# Reviewing side-chain swaps in a minibinder for an amidohydrolase-related protein

The surface this binder covers is a patchwork of loops, helices and short stretches of strand, with both hydrophobic and charged side chains. It belongs to an amidohydrolase-related domain-containing protein from Pseudorhodoplanes sinuspersici. Every structure and binding effect here is computed, not measured.

Target sequence: MSRPAEILADFHTRRKLDVPIYLHPAVPHDAVRGAYFQDYEKQFPSFARPAWGYTIENGTQAIRLILSGIFEHHPNLKIIVGHFGETLPFLVWRIDQALSRPGQKSLSFRDIFCRNFWVTTSGFFSNPALLCSVMEMGVDRILFAVDWPFVSESKPAVDWMRGVPLCDDDKVKILSGNAKRLLKM

Starting binder: GPEEFKKLIEEAKAQAKELGNEDADKYIKELEKLEKAFEEYGKDDEDVYNALMSRAQLVMAVIATQ

A model of the two together, with the target as the first chain:
Amino acid sequence: MSRPAEILADFHTRRKLDVPIYLHPAVPHDAVRGAYFQDYEKQFPSFARPAWGYTIENGTQAIRLILSGIFEHHPNLKIIVGHFGETLPFLVWRIDQALSRPGQKSLSFRDIFCRNFWVTTSGFFSNPALLCSVMEMGVDRILFAVDWPFVSESKPAVDWMRGVPLCDDDKVKILSGNAKRLLKM
Amino acid sequence: GPEEFKKLIEEAKAQAKELGNEDADKYIKELEKLEKAFEEYGKDDEDVYNALMSRAQLVMAVIATQ
């Protein structure tokens, strides 16, 4: 099966584009979909998609990208993952501890994730997800986003961000300042 | 698909022009870079298309908060 994250990194390298790469969700590989999702999809068509399937597929691709060693060869490669990083900010400590056990290739998983990755708020107007991401990655790694063409969510999303329990400077960073710096706008 | 990308770009440019501030040109330039990348690489590669679509959505979100 193709390795979409490696293909995107190879594209970045060959095209010499010094820009962030957005790591896109997809439905899981057919084997995974068949094993864990398909028998509930008729009743719950979102299950293999935004309800869980996208998170598992995209989160797995983000982990695989780090395991590939690409950030050792491209230390300034920048990755954006939507949906507050597909749960990774919540899990990164546990993953790092498990991958640090003896008998494995040496890898600073948490350091790479927090250094090379940004997460967006898309699809996730949730204070617990935001606060977890801030605590794990820092405010500078969080980007406000909504999913187009659902632009009617923009005002509710902005209203949510303005009410979160962060200082005003941090809110401005998340709403626009972080993205302006990342995209050199 | 490709028509969705073009619609998003047109909408984002219109919103950027409505800002009427010094940053409007910067946002329009970024959207134009995405259009060029789409025409050059995005028509034949779904991964490139999805990356460009998501990046355009991020630019639009920045515009919307100004």
């Amino acid at each position: 099966m193709s390795r979409p994250a490696e293909i995107l990194a190879d594209f970045h390298t060959r095209r010499k584009l010094d820009v962030p790469i957005y790591l896109h969700p997809a439905v899981p590989h057919d084997a995974v979909r068949g094993a864990y999702f398909q028998d509930y999809e008729k009743q719950f068509p979102s299950f293999a998609r935004p309800a869980w399937g996208y998170t598992i597929e995209n989160g797995t691709q983000a982990i695989r990208l780090i395991l590939s060693g690409i950030f050792e060869h491209h230390p300034n490669l920048k990755i954006i993952v939507g949906h507050f990083g597909e749960t990774l900010p919540f899990l990164v400590w546990r993953i790092d501890q498990a991958l640090s056990r003896p008998g494995q290739k040496s890898l600073s998983f948490r350091d790479i994730f927090c250094r090379n990755f940004w997460v967006t708020t898309s699809g996730f107007f949730s204070n617990p997800a935001l606060l977890c991401s801030v605590m794990e990655m820092g405010v500078d790694r969080i980007l406000f986003a909504v999913d187009w063409p659902f632009v009617s969510e923009s005002k509710p999303a902005v209203d949510w961000m303005r009410g979160v329990p962060l200082c005003d400077d941090d809110k401005v960073k998340i709403l626009s300042g972080n993205a302006k710096r990342l995209l050199k706008m | 698909g490709p028509e969705e990308f073009k619609k998003l770009i047109e909408e984002a440019k219109a919103q950027a022009k409505e800002l009427g501030n010094e940053d409007a040109d910067k946002y329009i330039k970024e959207l134009e870079k995405l259009e060029k990348a789409f025409e050059e690489y995005g028509k034949d590669d779904e991964d490139v298309y999805n990356a460009l679509m998501s990046r355009a959505q991020l630019v639009m979100a920045v515009i919307a908060t100004q």

The binder has 66 residues in three helices and initially has no reliable placement on the target. Each candidate is built on the current lead and compared with it. Target residues are labelled as such; all others are the binder's.

## E4D and T65S

Per the model, E4D with T65S probably boosts affinity for the target. A definite pose emerges, with D4 in helix 1 against target W148. In helix 3, S65 rests on target L175 and hydrogen-bonds to that residue's backbone, while its own backbone bonds to target R162. A small polar side chain may suit this helix end, though neither swap is tested alone. The pair becomes the current lead.

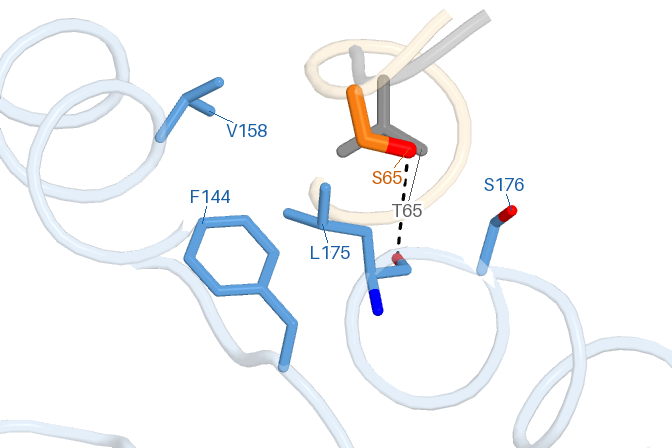
T65S, with the old side chain gray, the new one orange, and target F144, V158, L175 and S176 blue. Each close-up shows one of several predicted models, with close polar atoms joined by dashes; the text counts only contacts that most of the models share.

## A64M

The A64M variant's predicted engagement with the target likely fades sharply. In helix 3, A64 only grazes target S154 and V158, and with methionine the binder has no dependable pose. The longer side chain may lack room in this version of the interface. The lead keeps alanine.

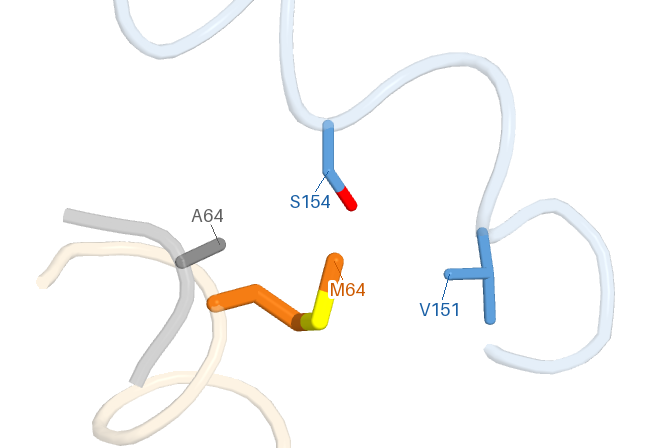
A64M beside target V151 and S154.

## Y27W

Once Y27W is in the sequence, affinity is expected to be lower. Y27 in helix 2 hydrogen-bonds to target K180 and lies against target K180 and M185; the variant cannot be placed reliably. Tryptophan is bulkier and lacks the hydroxyl, and either difference could matter. Tyrosine stays.

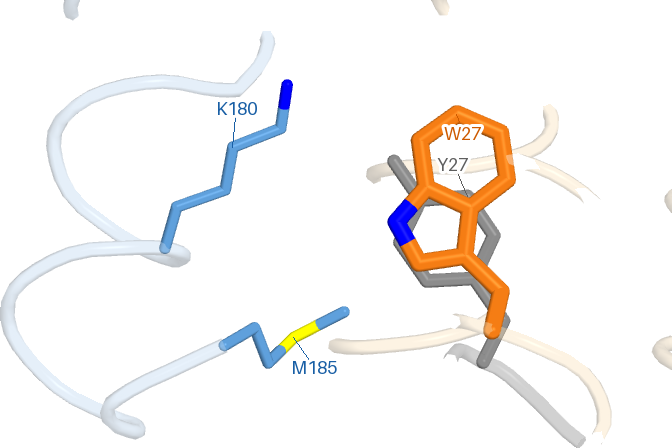
Y27W beside target K180 and M185.

## L8F and R55N

Should the binder carry L8F and R55N, its computed affinity will fall. The pose changes, and position 8 in helix 1 moves from target W148 to target M185. Position 55 in helix 3 gives up packing and a backbone hydrogen bond at target L183, instead meeting target A145 and bonding to the backbone of target V146. Arginine's reach may help hold this lead in place. Neither swap is kept.

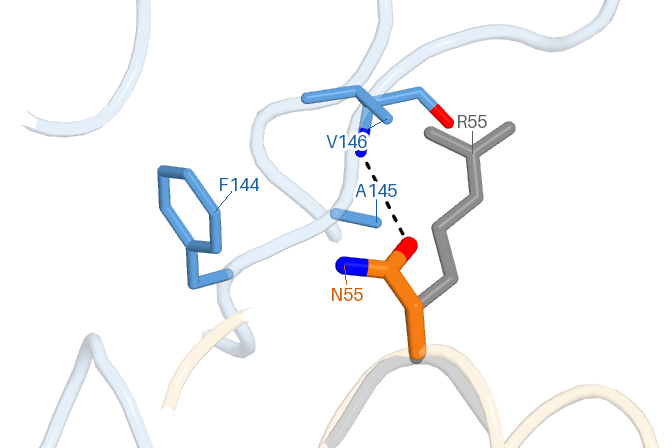
R55N near target F144, A145 and V146, with the old binder laid onto the new pose.

## A51T

According to the model, A51T probably raises affinity. A51 in helix 3 has no lasting contact, whereas threonine settles against target Y22, which R55 now also reaches. The slightly larger, branched side chain plausibly fills a gap beside the aromatic ring. A51T joins the current lead.

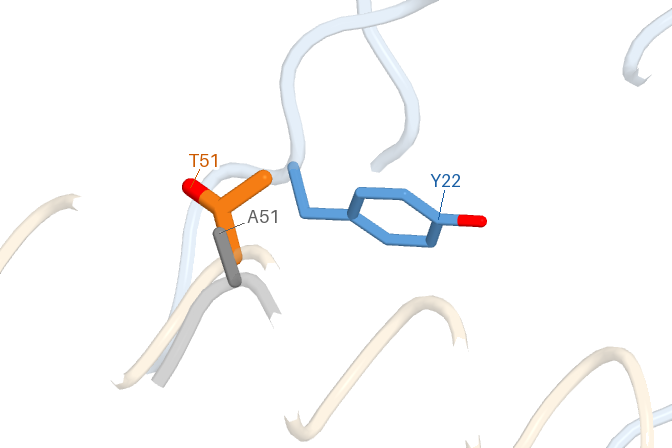
A51T beside target Y22.

## Y27W and S54T

With Y27W and S54T, modelled engagement likely weakens greatly. W27 loses tyrosine's hydrogen bond and only skims target K180 and M185. T54 in helix 3 meets target Y22 as serine does, but neighbouring R55 lets go of target Y22 and L183. A new bond from K26 to the backbone of target M185 apparently cannot compensate. Y27W is already unfavorable alone, and the share due to S54T is unknown. Both are dropped.

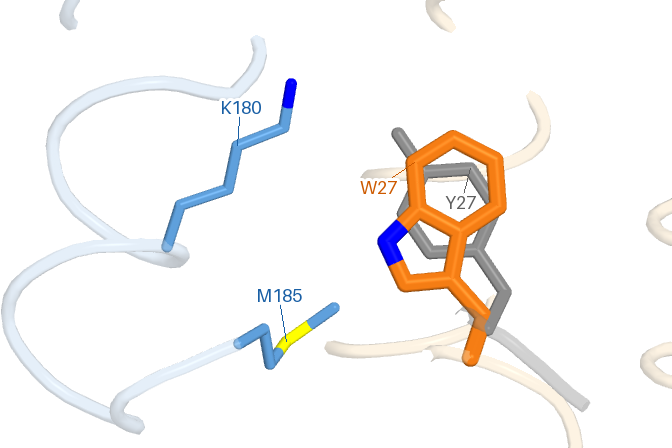
Y27W with target K180 and M185.

## L8F, R55N and A61G

Once L8F, R55N and A61G are in place, predicted affinity is higher. F8 keeps leucine's contact with target W148 and adds target V151. N55 trades arginine's contacts with target V19, Y22 and L183 for packing and a hydrogen bond to the backbone at target P20. In helix 3, A61 sits on target F144 and A145, while glycine merely brushes target F144, V146 and L175.

Elsewhere, Q57 gains a backbone-to-backbone hydrogen bond with target V146, T51 bonds to the backbone of target Y22, and Y41 reaches target L17. E11 and Q57 release target W148. Removing a methyl group may let helix 3 sit closer, but both G61 and T51 distinguish this candidate from the earlier L8F and R55N pair, so glycine cannot take sole credit. All three swaps carry forward.

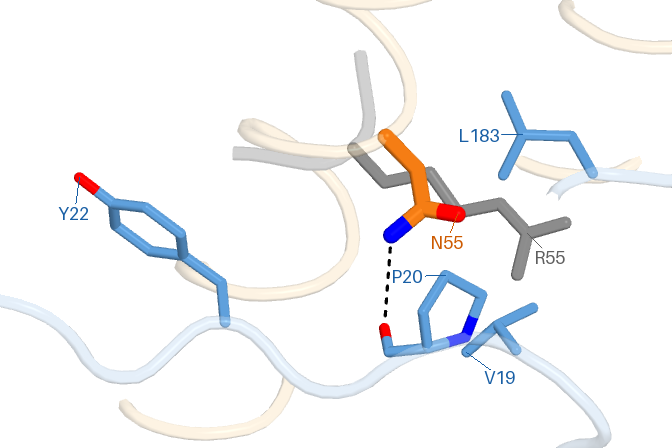
R55N among target V19, P20, Y22 and L183.

## L58Y and M60L

Should the binder carry L58Y and M60L, its affinity is predicted to fall steeply. In the lead's helix 3, L58 nestles among target L143, A145 and L183, and M60 covers target V146 and V151. The variant has no trustworthy pose. Tyrosine may be too large and polar for the first patch, or leucine too short for the second. The lead is unchanged.

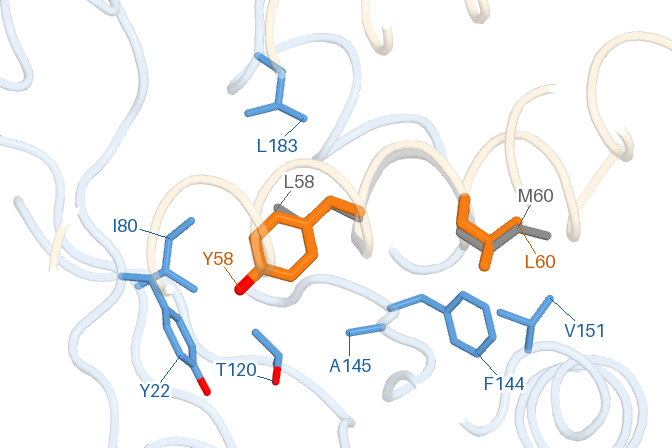
L58Y and M60L amid target Y22, I80, F144, A145, V151 and L183.

## S54P, L58M and S65D

Per the model, S54P, L58M and S65D together probably cut affinity severely. P54 retains target Y22 and adds target H24, M58 exchanges target A145 for target A179, and D65 leaves target R162 and L175 to bond with target S176. Y27 loses its bond to target K180, Q57 its backbone bond to target V146, and M60 its packing there. Proline lacks a backbone NH and could distort helix 3, although its effect is not isolated. None is retained.

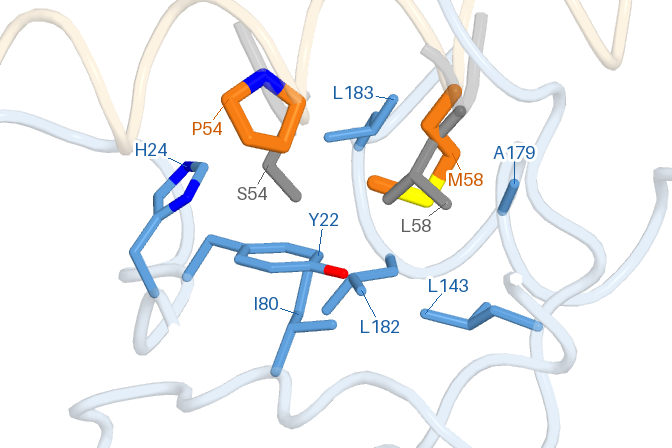
L58M and S54P with target Y22, H24, L143, A179 and L183.

## Q57I and G61V

The Q57I and G61V variant's computed engagement likely drops a long way. Q57 in helix 3 lies along target V146 and D147; isoleucine instead meets target W148, and the backbone bond disappears. V61 presses on target F144, which glycine only brushes. F8, L58 and M60 each lose a hydrophobic contact, while Y41 gains target F11 and R15, and D47 gains target L8. The branched side chains may prop the helix away from the target loop. Both are set aside.

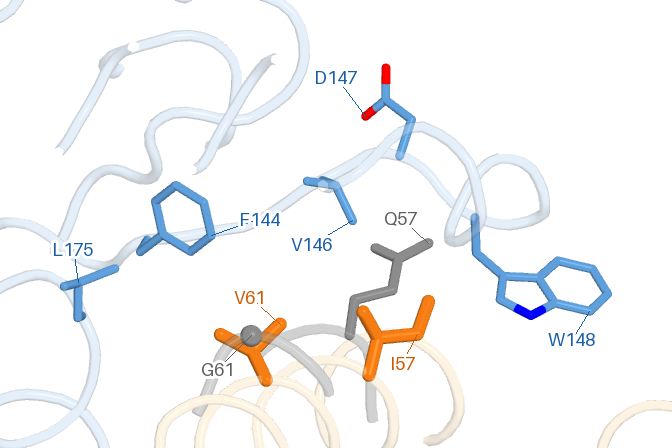
Q57I and G61V near target F144, V146, D147, W148 and L175.

## Y41E and D47W

With Y41E and D47W in the sequence, expected affinity is about the same. Position 41 in helix 2 exchanges packing against target L17 for a salt bridge to target R14. D47 in helix 3 has no persistent partner in this comparison, while tryptophan spreads over target P4, I7, L8 and L23. The contacts do not explain why this extra coverage brings no gain. The current lead stands.

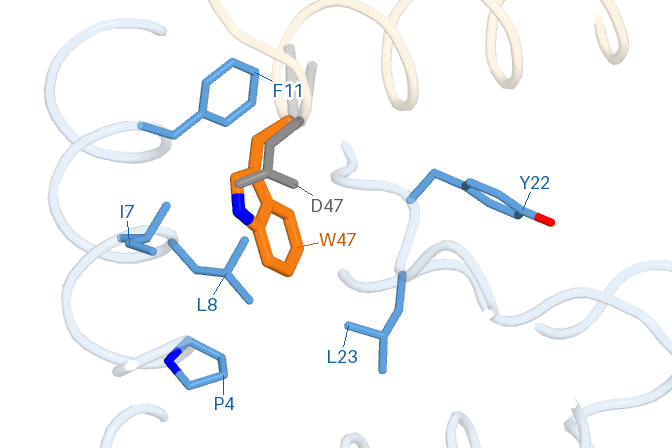
D47W among target P4, I7, L8, F11, Y22 and L23.

## Q57E and V62K

Should the binder carry Q57E and V62K, its modelled affinity will fall sharply. In the lead, Q57 bonds through its backbone to target V146, and V62, also in helix 3, fits against target S176, K180 and M185. The variant finds no settled placement. Glutamate near target D147 and lysine near target K180 would each bring like charges together, and either could be responsible. Neither swap survives.

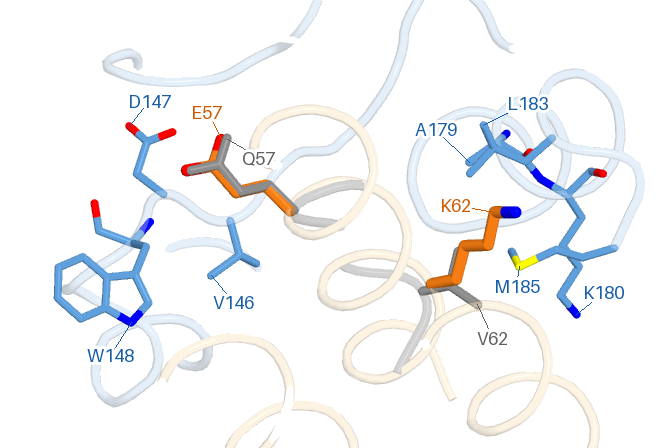
V62K and Q57E laid onto the earlier design's pose, near target V146, D147, W148, K180 and M185.

## D4L, F8W and N55W

Per the model, D4L, F8W and N55W probably lower affinity. L4 still meets target W148, and W8 still meets target W148 and V151. W55 lies across target V19, P20 and L183 but forfeits asparagine's hydrogen bond. Bulk may be a poor substitute for that bond, though the helix 1 swaps could also contribute. All are discarded.

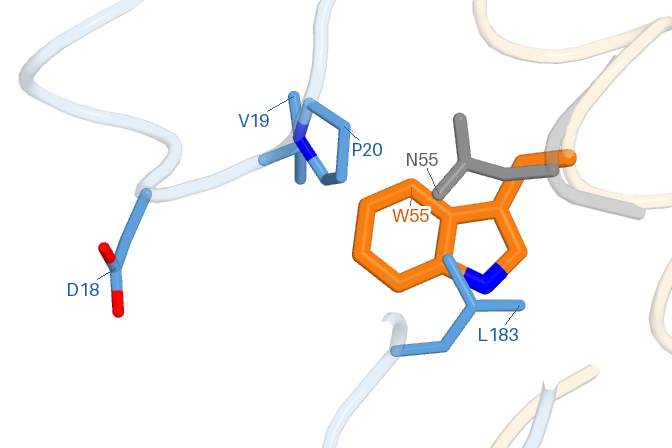
N55W beside target D18, V19, P20 and L183.

## D23E, A37L and A64M

With D23E, A37L and A64M, predicted engagement likely intensifies. In helix 2, D23 has no regular partner, but the longer glutamate forms a salt bridge with target K180. L37 rests on target L17, which alanine hardly reaches. M64 replaces alanine's faint contacts with packing against target S154. V48 also gains target L17 and N55 gains target V19, while M60 leaves target V151.

A64M is strongly unfavorable on an earlier lead, so the intervening swaps may have made room for it, or its companions may outweigh a cost. All three enter the current lead.

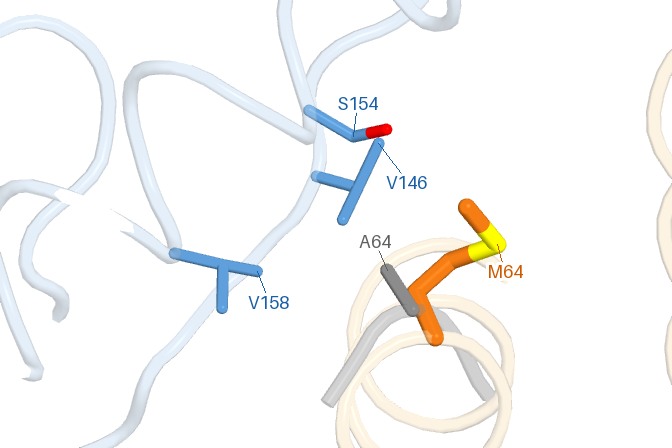
A64M near target V146, S154 and V158.

## Y41F and L52Y

Once Y41F and L52Y are in the sequence, computed affinity is lower. F41 meets target L17 as tyrosine does. L52 in helix 3 only skims target L17, and Y52 adds just a light touch on target V19. N55 gains target L183, but D47 loses its salt bridge to target R14 and V48 leaves target L17. The swaps may unsettle this edge of the interface, and neither is kept.

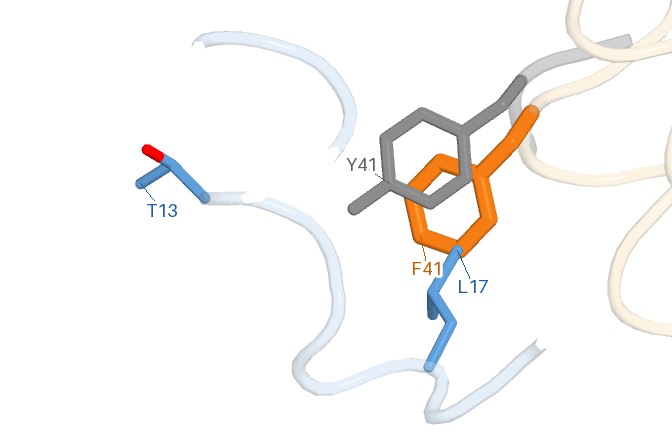
Y41F beside target T13 and L17.

## The final design

The best design carries E4D, L8F, D23E, A37L, A51T, R55N, A61G, A64M and T65S. Its interface is modelled with confidence, and its predicted binding is far better than that of the starting binder.

Final binder: GPEDFKKFIEEAKAQAKELGNEEADKYIKELEKLEKLFEEYGKDDEDVYNTLMSNAQLVMGVIMSQ

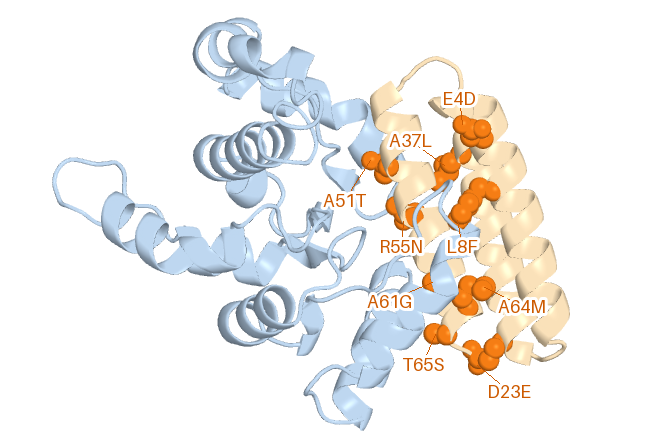
The final complex, with the target pale blue, the binder pale orange and side chains that differ from the start as orange spheres.

## What this target wants

The predictions favor helix 3 lying close along the target loop from L143 to W148. That arrangement uses glycine at 61, a backbone bond from Q57, and medium-sized hydrophobic side chains at L58, M60 and V62. Compact polar residues flank it: T51 and N55 bond to the backbone of target Y22 and P20, and S65 rests on target L175.

Around this core, the model favors F8 against target W148 and V151, the Y27 hydroxyl and acidic E23 at target K180, and acidic D47 at target R14. L37, Y41 and V48 supply hydrophobic cover for target L17.

The predictions disfavor tryptophan at 27. They also disfavor combinations with proline at 54, large aromatics at 55 or 58, branched residues at 57 and 61, or like charges facing target D147 and K180. Most of these preferences come from grouped swaps, and the same swap can fare differently on another lead.